The target is the head-tail adaptor protein from Phyllobacteriaceae.

Target sequence: MAREPVDPGRLRTQFALQQLSAAPDAHGGFTEVWTHVAFVWGVVEATGPSEPVRAGDAEPVIARTIVLRADPRVQPAMRLIAGTERFIVGTVHDPDMTGRFLECRVETEVPA

Starting antibody Fv, numbered sequentially along each chain: VH: QITLKESGPTLVKPTQTLTLTCTFSGFSMSDEDSLVSWIRQPPGKALEWLASINPNDIKAYNPSLKSRLTVTKDTSKNQVVLTMTNMDPVDTATYYCARVDDPTFDYWGQGTLVTVSS VL: DIQMTQSPSSLSTSVGDRVTITCRASQDITDRLAWYQQKPGKAPKLLIYDADVLESGVASRFSGSGSGTDFTFTISSLQPEDVATYFCQQTMDSPSTFGQGTKLEIK

The two are predicted to dock like this:
Amino acid sequence: MAREPVDPGRLRTQFALQQLSAAPDAHGGFTEVWTHVAFVWGVVEATGPSEPVRAGDAEPVIARTIVLRADPRVQPAMRLIAGTERFIVGTVHDPDMTGRFLECRVETEVPA
Amino acid sequence: QITLKESGPTLVKPTQTLTLTCTFSGFSMSDEDSLVSWIRQPPGKALEWLASINPNDIKAYNPSLKSRLTVTKDTSKNQVVLTMTNMDPVDTATYYCARVDDPTFDYWGQGTLVTVSS
Amino acid sequence: DIQMTQSPSSLSTSVGDRVTITCRASQDITDRLAWYQQKPGKAPKLLIYDADVLESGVASRFSGSGSGTDFTFTISSLQPEDVATYFCQQTMDSPSTFGQGTKLEIK
Repeated sequence: MAREPVDPGRLRTQFALQQLSAAPDAHGGFTEVWTHVAFVWGVVEATGPSEPVRAGDAEPVIARTIVLRADPRVQPAMRLIAGTERFIVGTVHDPDMTGRFLECRVETEVPA
Repeated sequence: QITLKESGPTLVKPTQTLTLTCTFSGFSMSDEDSLVSWIRQPPGKALEWLASINPNDIKAYNPSLKSRLTVTKDTSKNQVVLTMTNMDPVDTATYYCARVDDPTFDYWGQGTLVTVSS
Repeated sequence: DIQMTQSPSSLSTSVGDRVTITCRASQDITDRLAWYQQKPGKAPKLLIYDADVLESGVASRFSGSGSGTDFTFTISSLQPEDVATYFCQQTMDSPSTFGQGTKLEIK
């Protein structure tokens, strides 16, 4: 069963959607770089308890749910950027089966 | 009260480079959800999106014009700058800058007419 | 690119009349359509987004409907200040594209 319909008036966060691609480096080889695909709009929702803590003092990877306006270019392993936040897309599905929205389970990129 | 205003030359000769500046107030390019775009409208024709830039300096360009366009920003001055190379008379249009909210353009500058002729 | 076709290209009608403008997309854009008003010599103004959602501060005489490929913009009772060019924008795919507009005049 689909969740409650998404409120379009709350999808005001702008994200830059990126994908990994290969680019020449200064040493004659290739490195992976994030390249821009599209600007997309949505909202970051709190998912329930999602403290993906490893054993001991490992730096946590915080899982979130992002609801976006539907866009077929959004795929797993892509990156969403909003301000200082960087999210890696894990799963993507249609939350209410209307084709209007995508629900993305994402994880924050761990700072260096 | 969000405002945007375009400035730059109104007459450009063919092959020259056009540089337009959008100066805005009421929001900042340090705000996460700000996206500023350049759009043009040739006389009597449809609006055409040119380029966009966000607070993270991520840029997007209309693919048909990408080789001729550069967009940059100066966050401290609340400015976004468009450069378009190799101008041609078919590029005669009113050029607008606009803020994007929720994939629509909710605030627009008044526009500046740029005429390209010899 | 998704082509947007508006009709009519111009319209002349009387104060108080109901005005209808249509926009057709070359492919399914779901509800991803916006309507703008542009008065002579002025900046465009967003009226409607997501086909039928009225932007804040916009008069209730303006409305939109449709989904898929066929969309309608309506002014329920034309007012003198509504003299403008109206155009649609698809917000589904990049590059975002616009209709050529409908010039609305009062008889």

All structures and binding changes described here come from a computational model that evaluates predicted interfaces, and none is measured.

The first mutant combines heavy-chain E32K and P103N, and it outperforms the starting design in silico. In CDR-H1, E32 only grazes target Q14, A82 and G83, whereas K32 rests against A82 and G83 and hydrogen-bonds to Q14 through its backbone. In CDR-H3, N103 gives up the proline's contact with target R69 but stays against W41 and adds a hydrogen bond to it. Neighbouring heavy-chain D102 also engages target L11. Either edit could account for the gain, and both are carried forward.

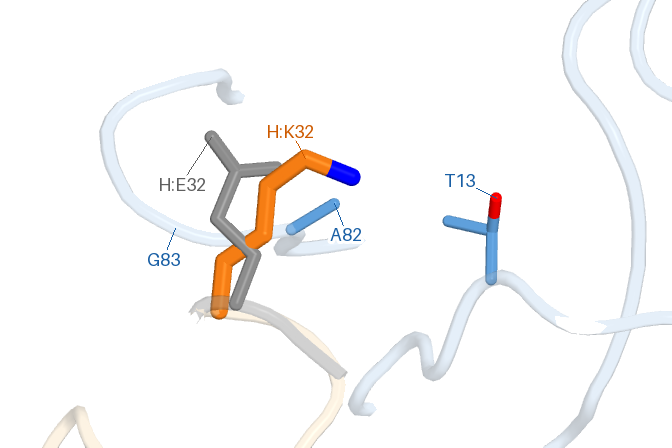
Heavy-chain E32K beside target T13, A82 and G83, with the old side chain in gray, the new one in orange and target residues in blue. Here and below, any dashes link polar atoms that lie close in one sampled model; only those that persist from model to model count as bonds in the text.

Heavy-chain D33H with light-chain E55Q leaves predicted affinity about level with the best design so far. The CDR-H1 histidine contacts target T13 in place of the aspartate's hydrogen bond to the Q14 backbone, and the neutral CDR-L2 glutamine loses a salt bridge to target R10. A new salt bridge between heavy-chain K32 and target E85 may help offset these losses. Neither edit is kept.

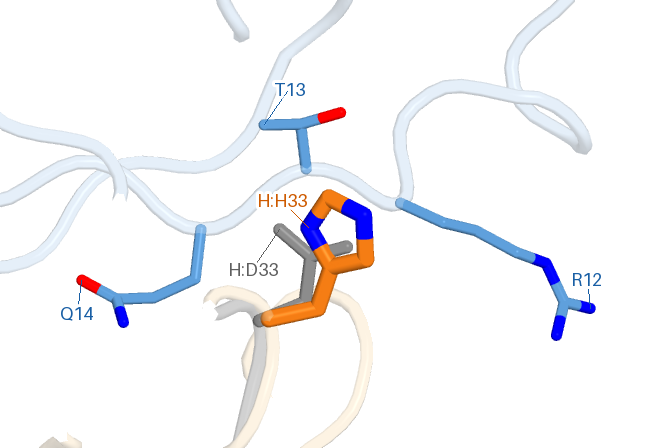
Heavy-chain D33H with target R12, T13 and Q14.

Pairing heavy-chain L35W with light-chain Y49G decreases predicted affinity sharply. L35 in CDR-H1 lies against target F39 and W41, and framework residue Y49 against target R10. The mutant cannot be placed reliably on the target, so its contacts are unknown. Tryptophan may crowd the aromatic patch, and glycine leaves no side chain to meet R10. Both edits are dropped.

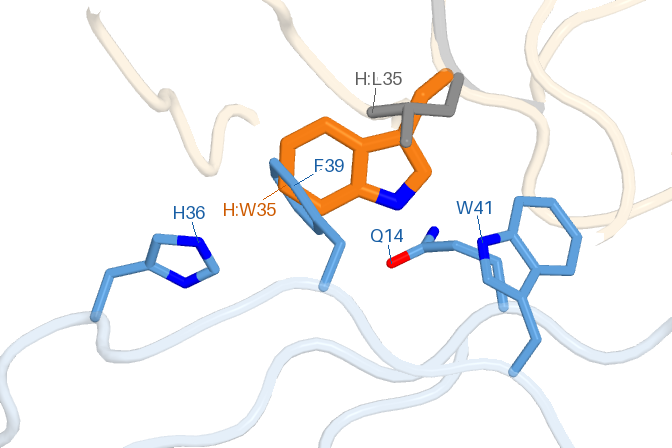
Heavy-chain L35W, overlaid on the earlier design's pose, with target Q14, H36, F39 and W41.

The mutant carrying heavy-chain N54K and light-chain R32D underperforms by a wide margin in silico and is set aside. N54 in CDR-H2 hydrogen-bonds to target Q14 and touches F39, while R32 in CDR-L1 lies against target R69 despite their like charges. An aspartate might be expected to suit R69, but the model finds no dependable binding mode, and the effects of the two edits cannot be separated.

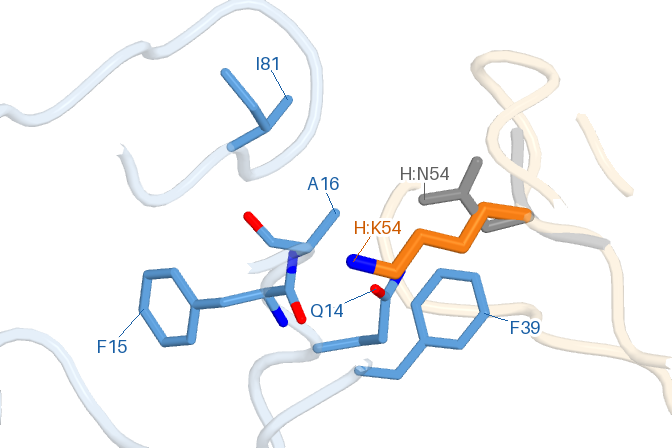
Heavy-chain N54K, superposed on the earlier design's pose, with target Q14, F15, A16, F39 and I81.

With light-chain V53S, predicted affinity increases. Neither valine nor serine at this CDR-L2 position makes a consistent target contact. Elsewhere, heavy-chain D102 settles against target W41 and R69, while heavy-chain D101 loses its bonds to R10 and heavy-chain A60 its contact with F39. These shifts do not clearly explain the gain. The edit joins the best design so far.

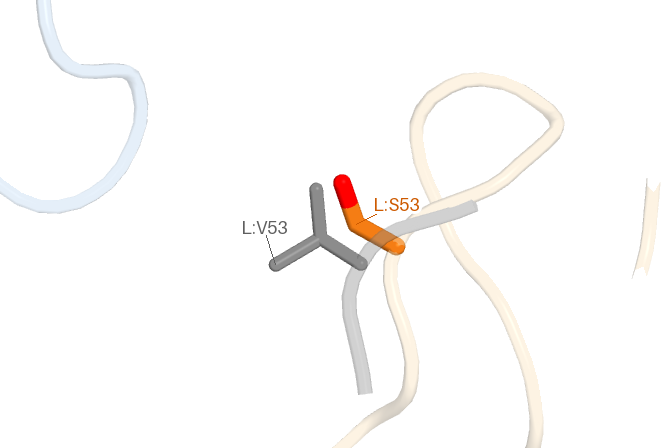
Light-chain V53S, with no target residue near enough to draw.

Light-chain D50R, also in CDR-L2, produces a large decrease in predicted affinity. The aspartate forms a salt bridge with target R69. The arginine still reaches R69 but sets one positive charge beside another, and this exchange of attraction for repulsion is the likely cause. D50 is retained.

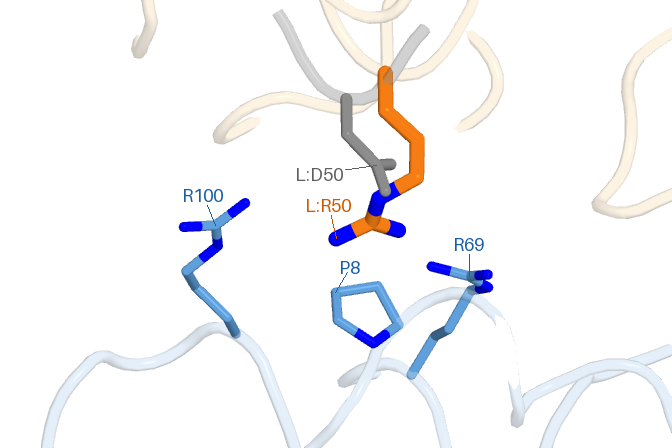
Light-chain D50R with target P8, R69 and R100.

Heavy-chain K59F and N103F together greatly underperform the best design so far in silico. Beforehand, K59 in CDR-H2 has only a glancing contact with target H36, and N103 sits against target W41. No trustworthy complex is predicted for the mutant. A phenyl ring may be too bulky beside W41, although K59F could also contribute. Neither edit is adopted.

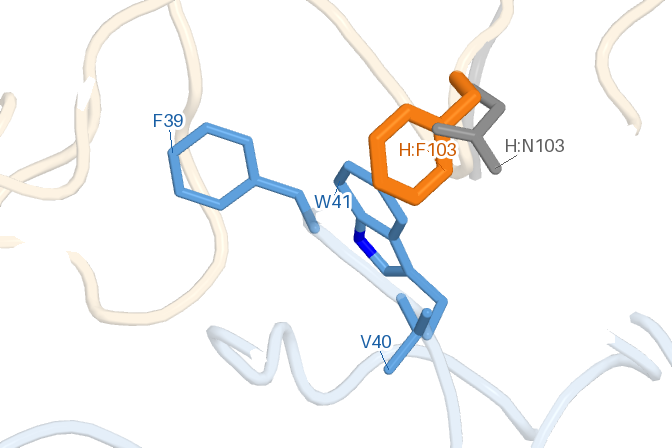
Heavy-chain N103F, overlaid on the earlier design's pose, with target F39, V40 and W41.

Heavy-chain S34A leaves predicted affinity essentially unchanged. This CDR-H1 residue hydrogen-bonds to target Q14 through its backbone, and alanine makes the same bond, which suggests that the serine hydroxyl matters little. The edit is not carried forward.

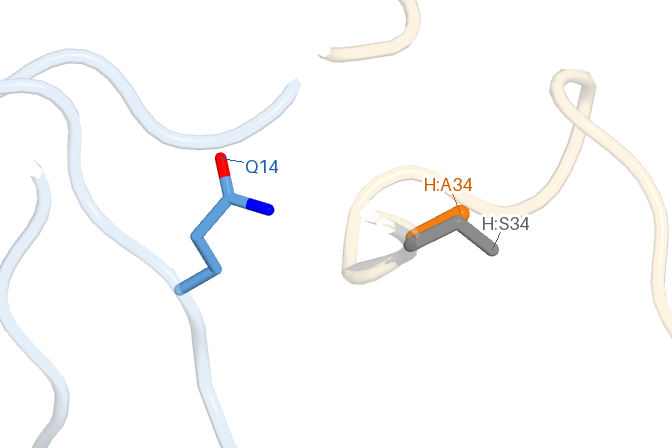
Heavy-chain S34A beside target Q14.

When heavy-chain N56D is combined with light-chain R32M, predicted affinity decreases. N56 in CDR-H2 hydrogen-bonds to the backbone of target G83, whereas aspartate, which lacks the amide donor, only skims I81 and G83. Methionine removes the like-charge pairing with target R69 but also the packing against it, leaving a faint contact with A70. Either loss could be responsible, and both edits are discarded.

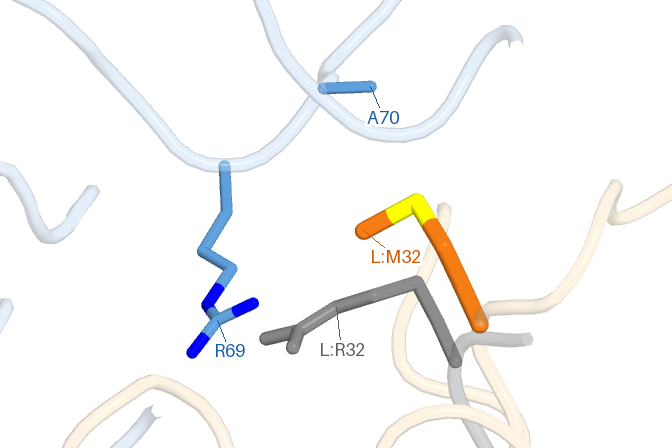
Light-chain R32M with target R69 and A70.

The heavy-chain I58N mutant underperforms severely in silico. I58 in CDR-H2 nestles against target A16, H36 and F39, and with asparagine there the model gives no reliable placement. A smaller, polar side chain is probably a poor match for this largely nonpolar and aromatic surface. The isoleucine stays.

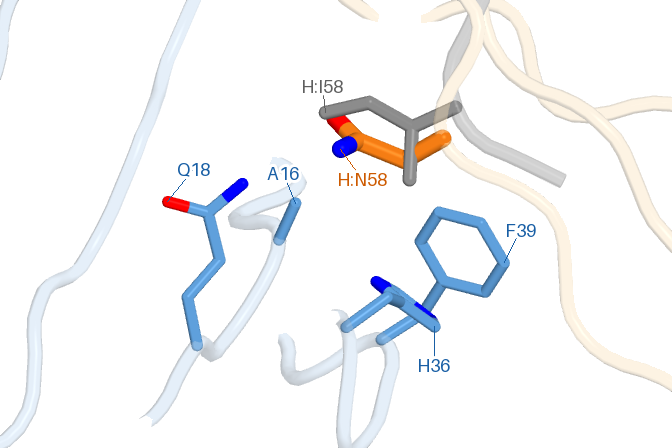
Heavy-chain I58N with target A16, Q18, H36 and F39.

Light-chain S96A outperforms the best design so far in silico and is carried forward. This CDR-L3 position has no persistent target contact before or after the edit. In the heavy chain, A60 regains target F39, D101 recovers its salt bridge to target R10, and D102 shifts its packing from target W41 and R69 to L11. Because this largely undoes the shifts seen with light-chain V53S, the contacts offer no clear explanation.

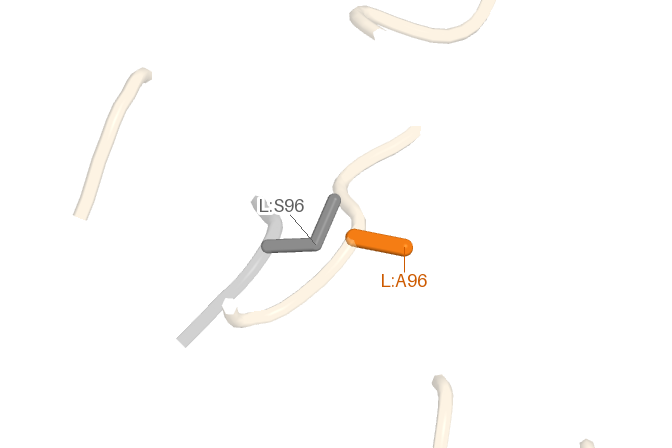
Light-chain S96A, with no target residue close enough to show.

Predicted affinity decreases with heavy-chain V100W in CDR-H3. Both side chains contact target W41, so the larger ring gains no new partner. Meanwhile heavy-chain D33 loses target T13, heavy-chain S34 loses its backbone bond to target Q14, and the salt bridge to target R10 passes from heavy-chain D101 to D102. The extra bulk may unseat CDR-H1. Valine is retained.

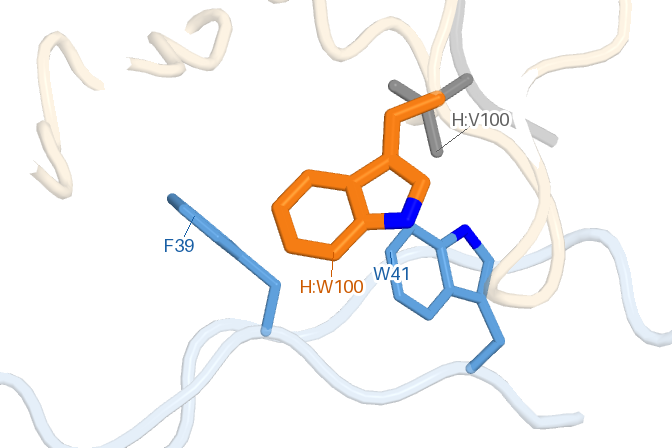
Heavy-chain V100W with target F39 and W41.

Heavy-chain K32E, which restores the starting residue, underperforms in silico. Glutamate still touches target G83, but the backbone hydrogen bond to Q14 passes to heavy-chain D33. Heavy-chain D101 also loses its salt bridge to target R10, and heavy-chain N103 its hydrogen bond to W41. This single edit shows that the model prefers lysine to glutamate here, perhaps because acidic target E85 is within reach. K32 stays.

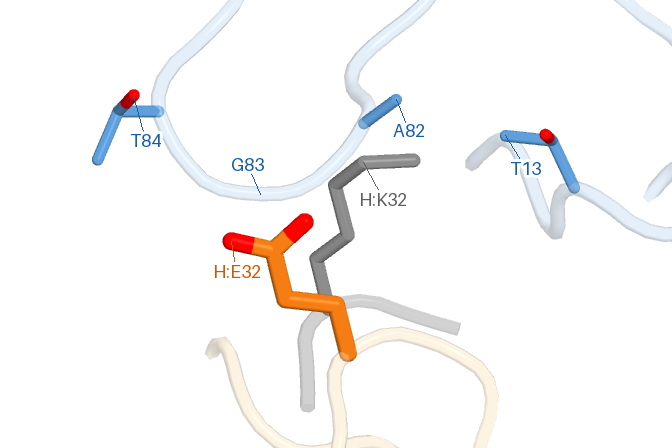
Heavy-chain K32E with target T13, A82, G83 and T84.

For heavy-chain N54W with light-chain E55D, predicted affinity decreases steeply. N54 hydrogen-bonds to target Q14 and fits against Q14 and F39, while E55 forms a salt bridge with target R10. The mutant's position on the target is too uncertain to assign contacts. Tryptophan may not fit the asparagine's site, and the shorter aspartate may fall short of R10. Neither edit is kept.

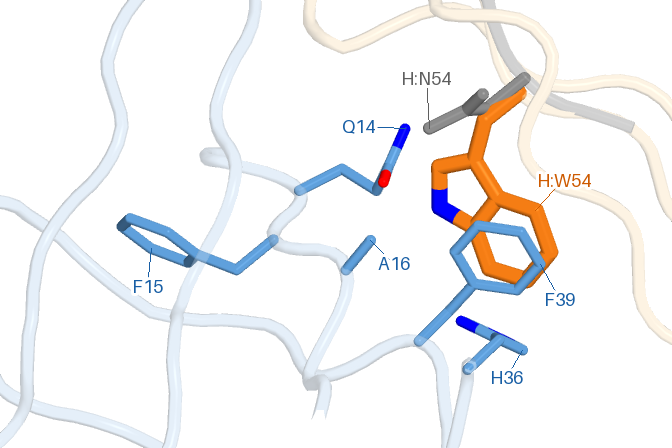
Heavy-chain N54W, superposed on the earlier design's pose, with target Q14, F15, A16, H36 and F39.

A mutant with heavy-chain D101F and light-chain D93I outperforms the best design so far in silico. In CDR-H3, F101 exchanges salt bridges to target R10 and R12 for packing against R12 and W41, whose flat side-chain groups can suit an aromatic ring. In CDR-L3, D93 pairs with target R73 but lies near the like-charged D71, whereas I93 makes a nonpolar contact with P72. Packing appears to repay the lost charge pairs, although neither edit is tested alone. Both are carried forward.

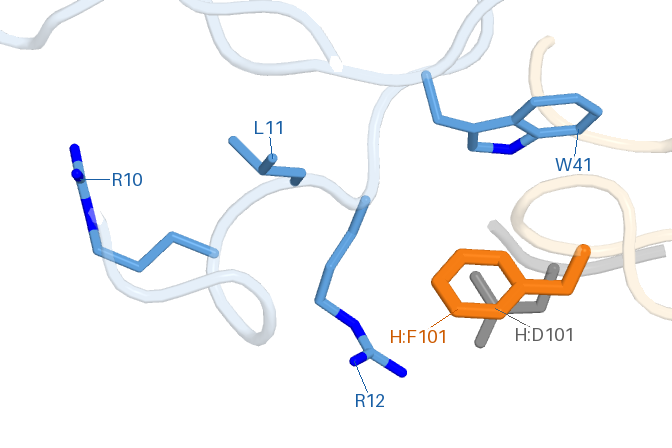
Heavy-chain D101F with target R10, L11, R12 and W41.

Heavy-chain N54F and A60S, both in CDR-H2, bring a large decrease in predicted affinity and are dropped. A60 only brushes target H36 and F39, while N54 holds its hydrogen bond to Q14 and its contact with F39. The mutant yields no credible binding mode. Lysine, tryptophan and phenylalanine at heavy-chain position 54 all accompany large losses, which suggests a need for the small amide, though each comes with a second edit.

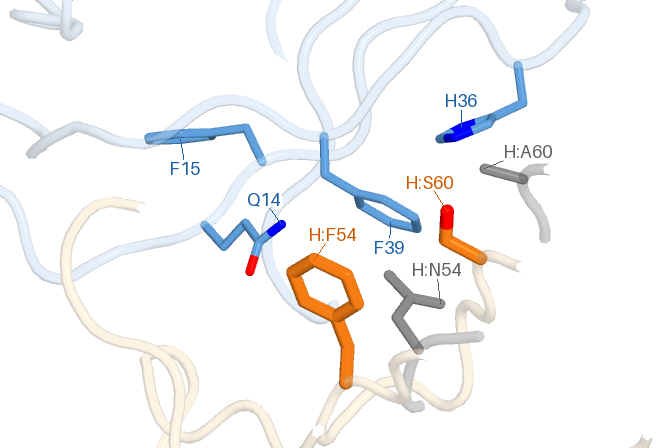
Heavy-chain N54F and A60S with target Q14, F15, H36 and F39.

Light-chain T30N performs on a par with the best design so far in silico. The CDR-L1 threonine leans on target R100, whereas asparagine hydrogen-bonds to the backbone of G99, and heavy-chain V100 loses contact with target W41. The changes seem to cancel, and T30 is kept.

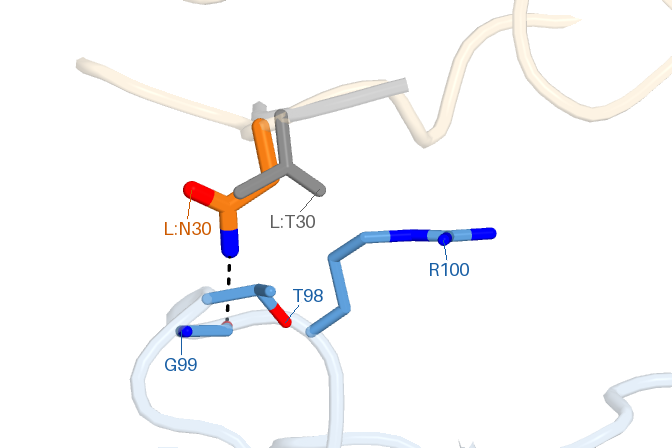
Light-chain T30N with target T98, G99 and R100.

Combining heavy-chain N103A with light-chain D31Y strongly decreases predicted affinity. Alanine scarcely reaches target W41, against which the asparagine rests. In CDR-L1, tyrosine still contacts target R100 but cannot form the aspartate's salt bridge. Light-chain T30 also loses R100, and light-chain S94 loses a hydrogen bond to target R73. Both edits plausibly contribute, and neither is adopted.

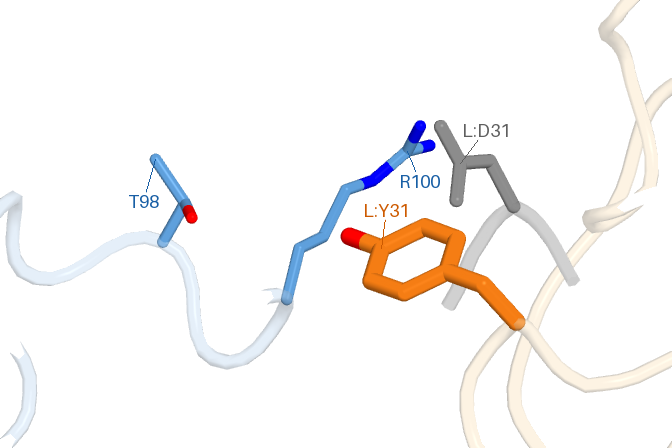
Light-chain D31Y with target T98 and R100.

The best design overall carries heavy-chain E32K, D101F and P103N with light-chain V53S, D93I and S96A. It far outperforms the starting design in silico, and its interface is predicted with confidence.

Final sequence: VH: QITLKESGPTLVKPTQTLTLTCTFSGFSMSDKDSLVSWIRQPPGKALEWLASINPNDIKAYNPSLKSRLTVTKDTSKNQVVLTMTNMDPVDTATYYCARVFDNTFDYWGQGTLVTVSS VL: DIQMTQSPSSLSTSVGDRVTITCRASQDITDRLAWYQQKPGKAPKLLIYDADSLESGVASRFSGSGSGTDFTFTISSLQPEDVATYFCQQTMISPATFGQGTKLEIK

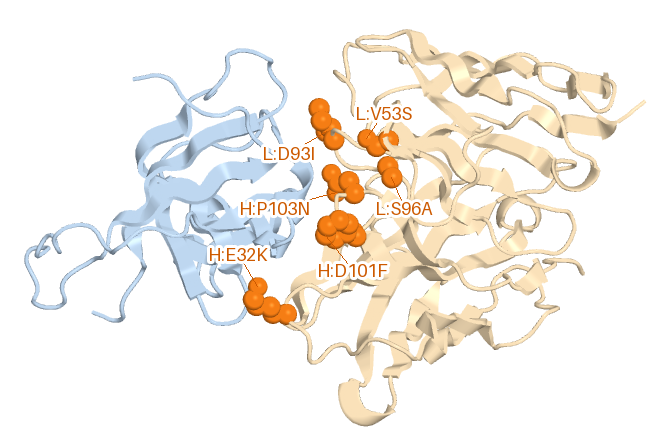
The whole final complex, with the target in pale blue, the binder in pale orange and side chains that differ from the start as orange spheres.

Against this target, the predictions favor a binder that covers the strand surface around F39 and W41 with well-fitted nonpolar side chains. Heavy-chain L35, I58 and V100 supply aliphatic packing, and heavy-chain F101 lays a ring against target R12 and W41. Small amides appear to suit heavy-chain positions 54, 56 and 103, which meet target Q14, the G83 backbone and W41, respectively, although that evidence comes from paired edits. The CDR-H1 backbone also holds target Q14. In that loop, lysine is preferred to glutamate at heavy-chain position 32, and either serine or alanine serves at 34.

The predictions also favor acidic partners for two of the target's arginines: light-chain D50 and heavy-chain D102 for R69, and light-chain D31 for R100, with the clearest evidence at D50. Other salt bridges seem dispensable, since nonpolar residues at heavy-chain 101 and light-chain 93 together do better than aspartates. Light-chain S53 and A96 are preferred without making steady target contacts. The changes to avoid, according to the model, are a positive charge at light-chain 50, a small polar residue such as asparagine at heavy-chain 58, tryptophan at heavy-chain 100 and, less certainly, bulky replacements at heavy-chain 35, 54 and 103.